# Nanobody design against the copper chaperone PCu(A)C

Target, PCu(A)C from a Gammaproteobacteria bacterium: MDKNKNNFARLSVTICIALILTQCTVENTEQLKITNSFLYKPFSGAMMTAGYMNISNVSDESVVINGLDCSPLIVEMHDVTTNSDGVMKMGKLSSFILSPNETINFEPGGKHIMAWGLTDNQSEDLSCKLLLQDKKPIDFKFSIKSRG

Starting nanobody, numbered sequentially along the chain: QVQLVESGGGLVQAGGSLRLSCAASGNISSIIAVGWYRQTPGSQRELVATIVYRRGSWAGNTNYVDSVKGRFTISGDNAKNTVYLQMSSLKPEDTAVYYCNLQDRTPSGGTFRNYWGQGTQVTVSS

In silico complex, binder last:
Amino acid sequence: MDKNKNNFARLSVTICIALILTQCTVENTEQLKITNSFLYKPFSGAMMTAGYMNISNVSDESVVINGLDCSPLIVEMHDVTTNSDGVMKMGKLSSFILSPNETINFEPGGKHIMAWGLTDNQSEDLSCKLLLQDKKPIDFKFSIKSRG
Amino acid sequence: QVQLVESGGGLVQAGGSLRLSCAASGNISSIIAVGWYRQTPGSQRELVATIVYRRGSWAGNTNYVDSVKGRFTISGDNAKNTVYLQMSSLKPEDTAVYYCNLQDRTPSGGTFRNYWGQGTQVTVSS
């Protein structure tokens, strides 16, 4: 069976036959995997906190990510960009494309999560949706992590 | 470019009520949240309550510190760009200068900005 990660798999009758027991077309609904998603508890006196996540596109097509919805909180993806003068700036990341088999890791100094409306005594996971262009949102949770 | 004006402070007897207002004016880009803080001499400002601005209104999440929970209520008025702190069952330990803080997204989208008002004195007599 050819497990190639390109368009040849969609044209192969052998692949569909080999995956009859797995119903391969049904599993294509899981296009992205979200891992290591957490938010820090806010410092006492802070209205906002930071967090991180990893997103992997495990599908064979590009996906446009349009943001997060963690009602009733505000939770946003942010990135660091460098202008033509070499000056680094943080900014809200409104939308981006995740290519097939691409993984984006949110990490200090790069992409990160900003959250408002979380209390310093929050212990329960925060339910969220990853918003996609022209596709159903993906449900996930941020765990809540102490700073020290 | 954004100005915050607190009002509604004053002298009140223990058990009384006050409503503080935080009126925002100027070139507000994209409001994120407002917090009420209080400060006594010699201490750092402490957070009292927060409200999140979501989907064009103050219908977002609200939070309170334990010492004011059940006595204070934060709310907002979209039409007036004003956030309120309704204070009830006031105690002498609530005596402080109360400040509002507004977090707004910069026009470039690079960071967020904090705006502070000048504060309003609340004095609760026993």

Every structure and binding outcome here is computed, and none has been measured.

## CDR2 and the target's D69–I74 stretch

Problem: The binder's CDR2 residue R54 forms a salt bridge with target D69, hydrogen-bonds to S71 and the L73 backbone, and packs against S71, P72 and I74. Is predicted binding lower or higher after R54→Y?

Solution: Neither; it is essentially the same, so the starting design remains the parent. Y54 hydrogen-bonds to D69 and lies against S71, P72 and L73, while binder F112 loses contact with target M114. A polar tip and broad ring apparently substitute for the charge.

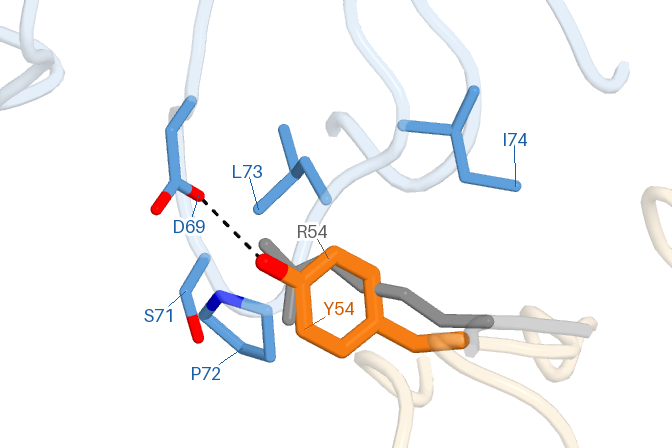
R54→Y beside target D69 and S71–I74, with the old side chain gray, the new one orange and target residues blue. In every panel, a dashed line is a polar contact in that particular model; the text counts only contacts that most of the models share.

Problem: Binder G35 (CDR1) grazes target M47, V52 (CDR2) rests on I74 and W116, and F112 (CDR3) sits against M48, M114 and W116. Is G35→L/V52→I/F112→D a predicted gain, loss or neutral?

Solution: A large loss, with no reliable pose. Aspartate probably suits that hydrophobic patch poorly, though either enlarged side chain could also interfere.

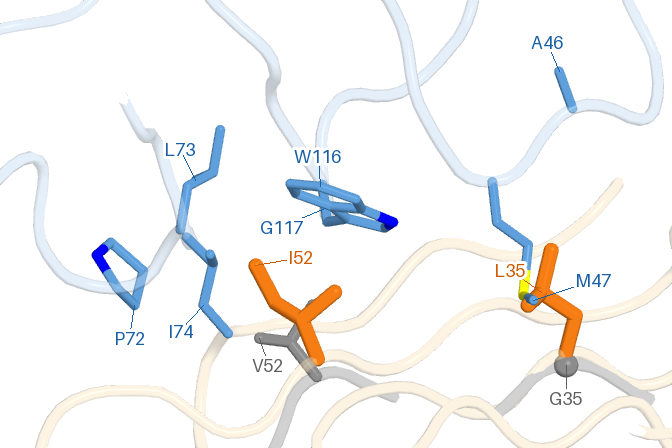
V52→I and G35→L on the parent's pose, near target M47, I74 and W116.

Problem: Binder Y53 brushes target I74, R55 pairs with D69, and G110 in CDR3 skims M90 and G91. True or false: Y53→L/R55→Y/G110→R alters predicted binding very little?

Solution: True, and the parent stays. L53 still brushes I74, Y55 makes no lasting contact, and R110 forms a backbone hydrogen bond with target K92. The lost salt bridge may be dispensable, or offset by that bond.

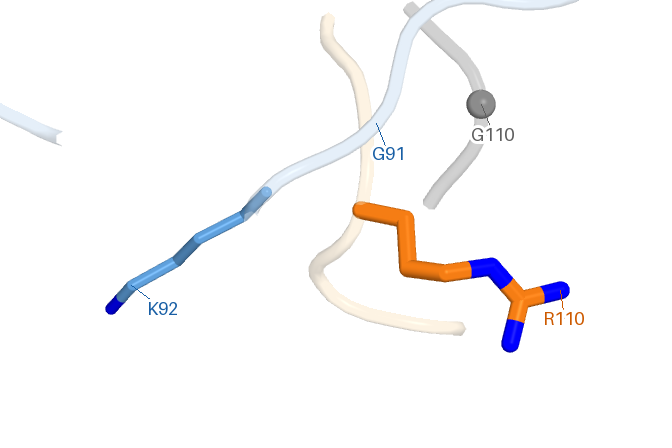
G110→R beside target G91 and K92, with the parent laid onto the candidate's pose.

## The CDR loops at charged and hydrophobic patches

Problem: Binder R105 in CDR3 forms a salt bridge with target E76, close to the like-charged K92. Does R105→Y tend to improve or spoil predicted binding?

Solution: It spoils it badly, leaving no convincing pose. This lone change suggests that arginine's pairing with E76 outweighs any repulsion from K92.

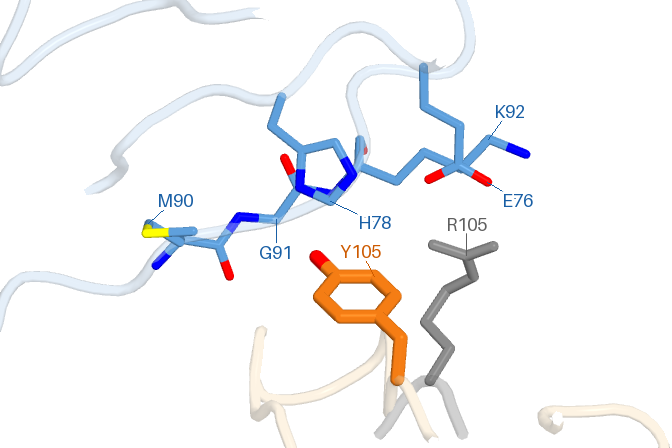
R105→Y on the parent's pose, near target E76, H78 and K92.

Problem: Binder Y53 barely reaches target I74, R54 engages D69 and S71–I74, and S108 in CDR3 has no steady partner. Does Y53→K/R54→Y/S108→D reduce predicted binding?

Solution: No, it increases it, and this candidate becomes the parent. K53 stays marginal, Y54 hydrogen-bonds to D69 and contacts S71 and L73, and D108 gains a salt bridge with target K89. Since R54→Y alone is neutral, the new charge pair is a plausible but unisolated cause.

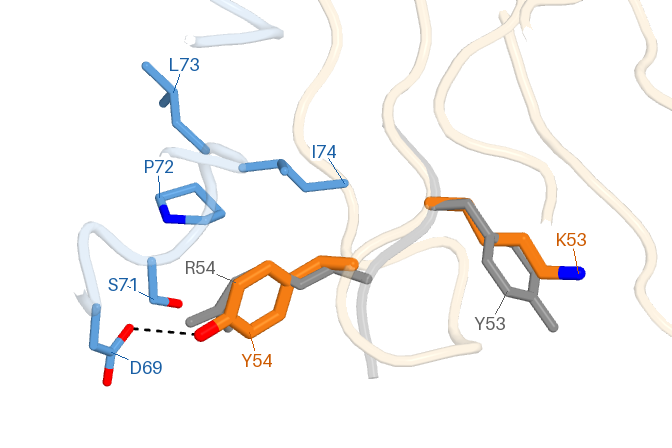
R54→Y and Y53→K beside target D69 and S71–I74.

Problem: Binder I32 (CDR1) leans on target W116, V52 on I74 and W116, and Q103 (CDR3) touches M47 and hydrogen-bonds to W116. Is predicted binding lower or higher after I32→A/V52→I/Q103→E?

Solution: Far lower, without a dependable pose. All three changes border W116, where lost bulk, crowding or a poorly solvated charge could each be responsible.

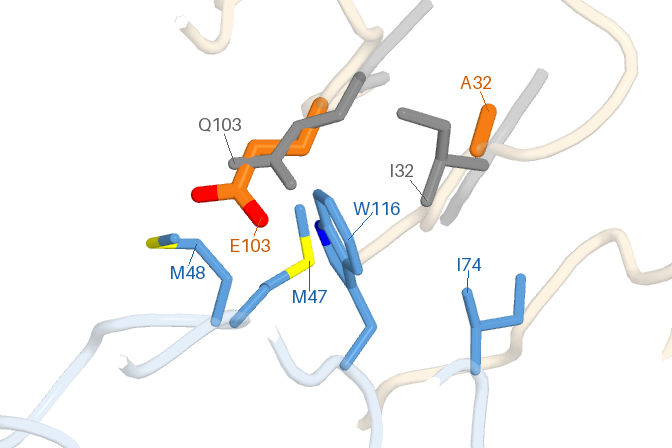
Q103→E and I32→A on the parent's pose, near target M47 and W116.

Problem: Binder S29 (CDR1) and N114 (CDR3) make no steady target contact, and T111 just reaches target M90. Would you label S29→R/T111→D/N114→S a predicted gain, loss or neutral?

Solution: A gain, and the candidate is the new parent. R29 and S114 still have no steady partner and D111 only grazes M90, so the contacts do not explain it.

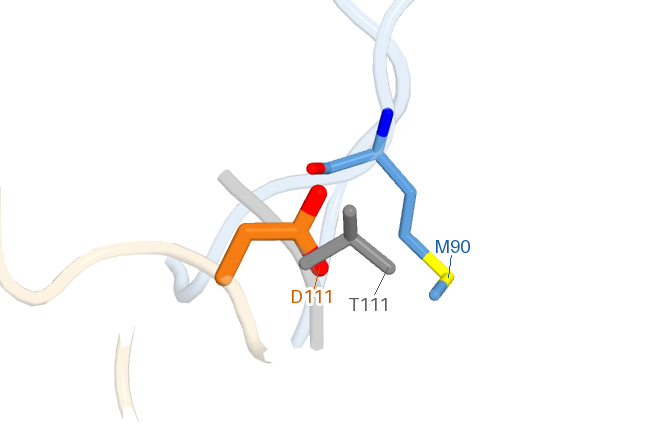
T111→D beside target M90.

## CDR1, CDR2 and the surface from M47 to D69

Problem: Binder V34 (CDR1) lightly touches target M47, K53 brushes I74, and R55 pairs with D69. True or false: V34→N/K53→R/R55→G leaves predicted binding much the same?

Solution: False; it deteriorates sharply, and no clear pose emerges. An earlier candidate tolerates losing the R55 salt bridge, so suspicion also falls on glycine's flexibility, or on a polar residue at 34, which normally points into the nanobody's core.

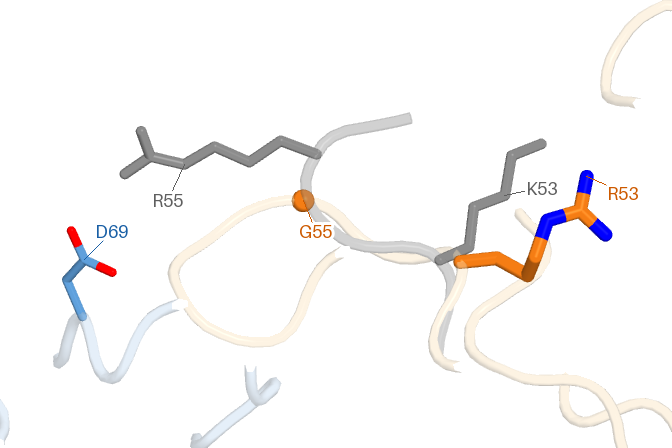
R55→G and K53→R on the parent's pose, with target D69.

Problem: Binder G35 grazes target M47, K53 grazes I74, and Y54 hydrogen-bonds to D69 while covering S71–L73. Is G35→D/K53→R/Y54→H expected to improve or spoil binding?

Solution: It is expected to spoil it severely, and the pose is uncertain. Aspartate may fit badly beside M47, and histidine may fall short of D69.

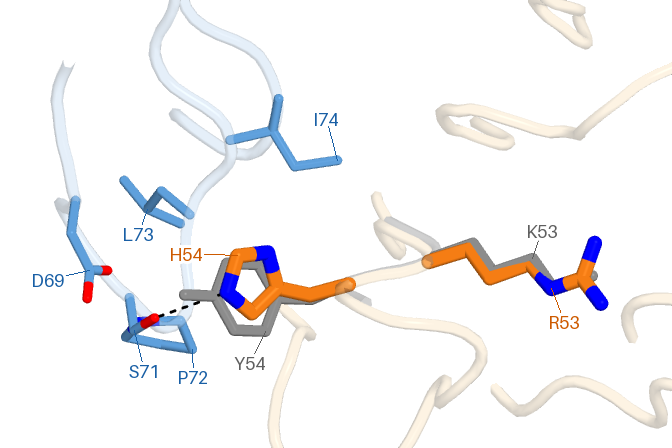
Y54→H and K53→R beside target D69 and S71–I74.

Problem: Binder G35 and Q103 both adjoin target M47, Q103 also bonds to W116, and D111 skims M90. Does G35→L/Q103→I/D111→I reduce predicted binding?

Solution: Yes, greatly, with no trustworthy pose. Hydrophobic side chains might seem suited to methionines, but leucine may lack room, and isoleucine cannot keep the hydrogen bond to W116.

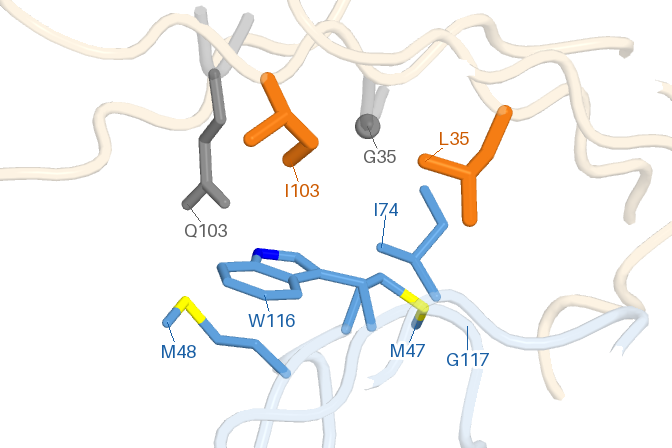
Q103→I and G35→L near target M47, M48 and W116.

Problem: Binder I32 rests on target W116, Y54 spans D69 and S71–L73, and F112 meets M48, M114 and W116. Is predicted binding lower or higher after I32→V/Y54→H/F112→L?

Solution: Much lower, and the pose is unreliable. Each change looks conservative, but all shrink a contacting side chain, which together may loosen the fit.

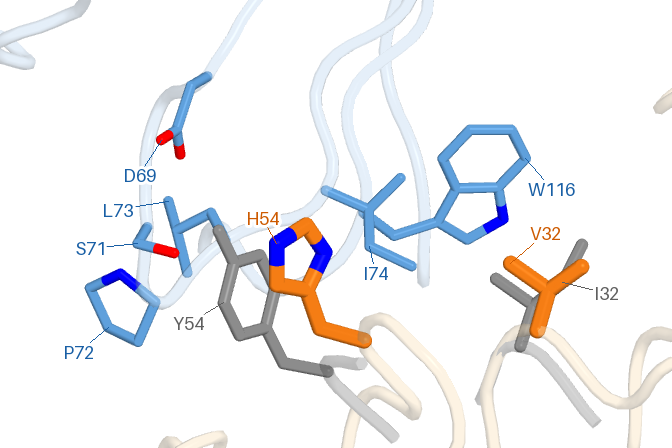
Y54→H and I32→V near target D69, S71–I74 and W116.

Problem: Binder G35 has only a glancing contact with target M47. Is G35→E a predicted gain, loss or neutral?

Solution: A large loss, with no settled pose. This one change suffices, probably because M47 needs the space glycine leaves open. Crowding would also fit the leucine and aspartate candidates, though charge may add to it here.

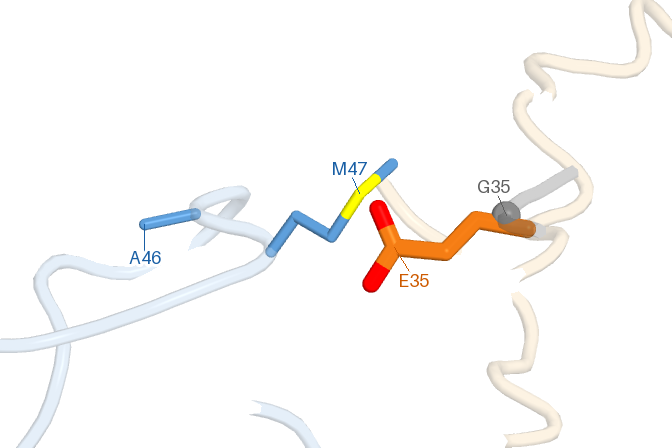
G35→E beside target A46 and M47.

Problem: Binder Y54 bonds to target D69, R105 pairs with E76, and F112 sits on M48, M114 and W116. True or false: Y54→V/R105→F/F112→D has little effect on predicted binding?

Solution: False; it falls steeply, and no firm pose is found. The candidate removes both polar links and puts a charge on a hydrophobic patch. The earlier R105→Y result suggests that losing the arginine could be enough.

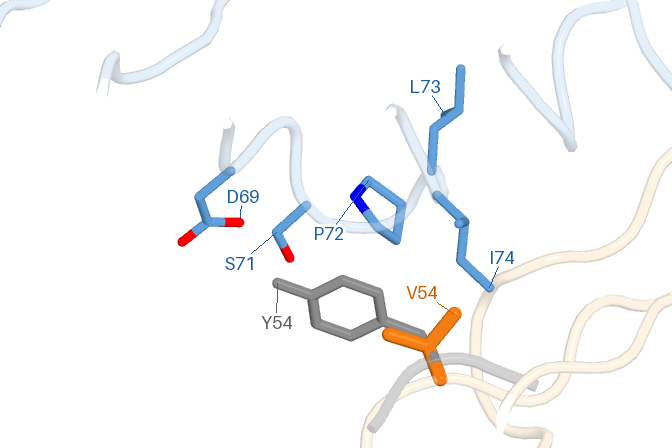
Y54→V on the parent's pose, beside target D69 and S71–I74.

## Around the target's M47

Problem: Binder I32 contacts target W116, G35 grazes M47, and T50 in CDR2 packs against M47. Does I32→T/G35→N/T50→V tend to improve or spoil predicted binding?

Solution: It spoils it markedly, leaving the pose in doubt. Even an uncharged side chain at 35 may crowd M47, although the polarity changes at 32 and 50 could contribute.

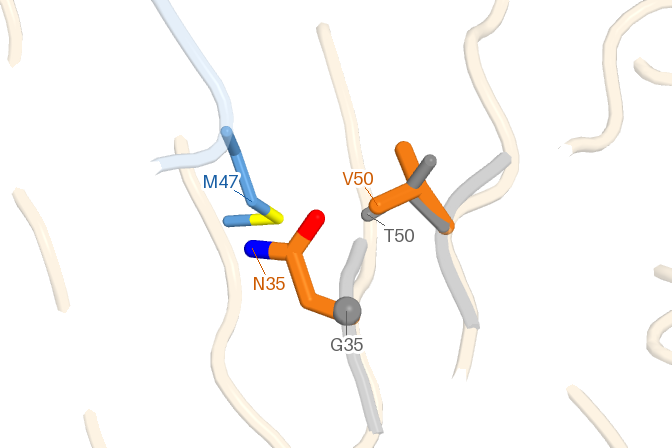
T50→V and G35→N on the parent's pose, beside target M47.

Problem: Binder Q103 lies against target M47 and hydrogen-bonds to W116. Does Q103→H reduce predicted binding?

Solution: No, it increases it, and the candidate becomes the parent. H103 keeps both contacts. Its flat, less flexible side chain may hold them more snugly, with neither glutamate's charge nor isoleucine's inability to hydrogen-bond.

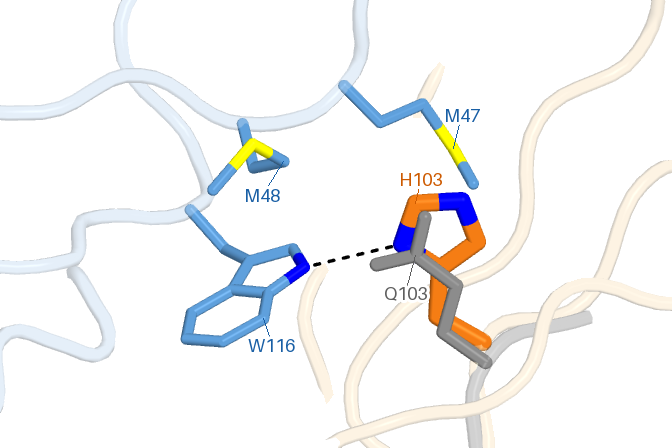
Q103→H beside target M47, M48 and W116.

Problem: Binder G35 and T50 flank target M47, and R105 pairs with E76. Is predicted binding lower or higher after G35→F/T50→I/R105→K?

Solution: Far lower, with no credible pose. Added bulk around M47 is a likely cause. Lysine keeps the charge but may not match arginine's reach, though this candidate cannot settle that.

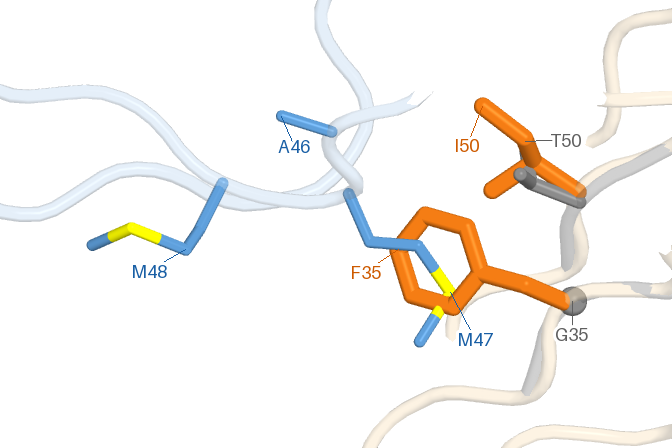
T50→I and G35→F on the parent's pose, near target A46, M47 and M48.

## What this target wants from a binder

The best design carries S29→R/Y53→K/R54→Y/Q103→H/S108→D/T111→D/N114→S. It has a confidently modelled interface and is predicted to bind far better than the start.

Final sequence: QVQLVESGGGLVQAGGSLRLSCAASGNIRSIIAVGWYRQTPGSQRELVATIVKYRGSWAGNTNYVDSVKGRFTISGDNAKNTVYLQMSSLKPEDTAVYYCNLHDRTPDGGDFRSYWGQGTQVTVSS

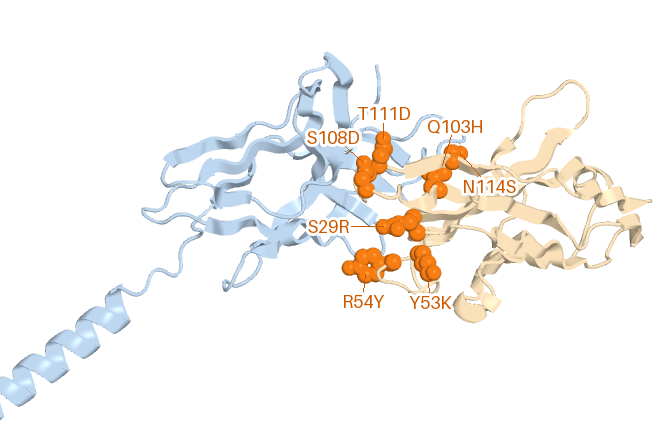
The final complex, with the target pale blue, the binder pale orange and side chains that differ from the start as orange spheres.

The predictions favor hydrophobic cover for target W116 from binder I32, V52 and F112, with F112 also reaching M48 and M114. Target M47 is held by binder T50, N101 and H103, and appears to need the room left by G35. Histidine at 103, hydrogen-bonding to W116, is the only change that improves predicted binding by itself.

Among polar contacts, the predictions favor arginine at 105 for target E76, and tyrosine or arginine at 54 for D69 and the neighboring loop. Binder D108 arrives with a gain, but its bridge to target K89 is not among the final contacts. The untested framework residues Y37 and L47 meet target G45, while N61 and N63 hydrogen-bond to the G117 backbone.

The predictions argue against adding a side chain at binder position 35 or replacing R105, with G35→E and R105→Y each damaging alone. Shrinking I32 or F112, putting histidine or valine at 54, and altering T50 or V52 also look risky, though these changes are only seen in combination.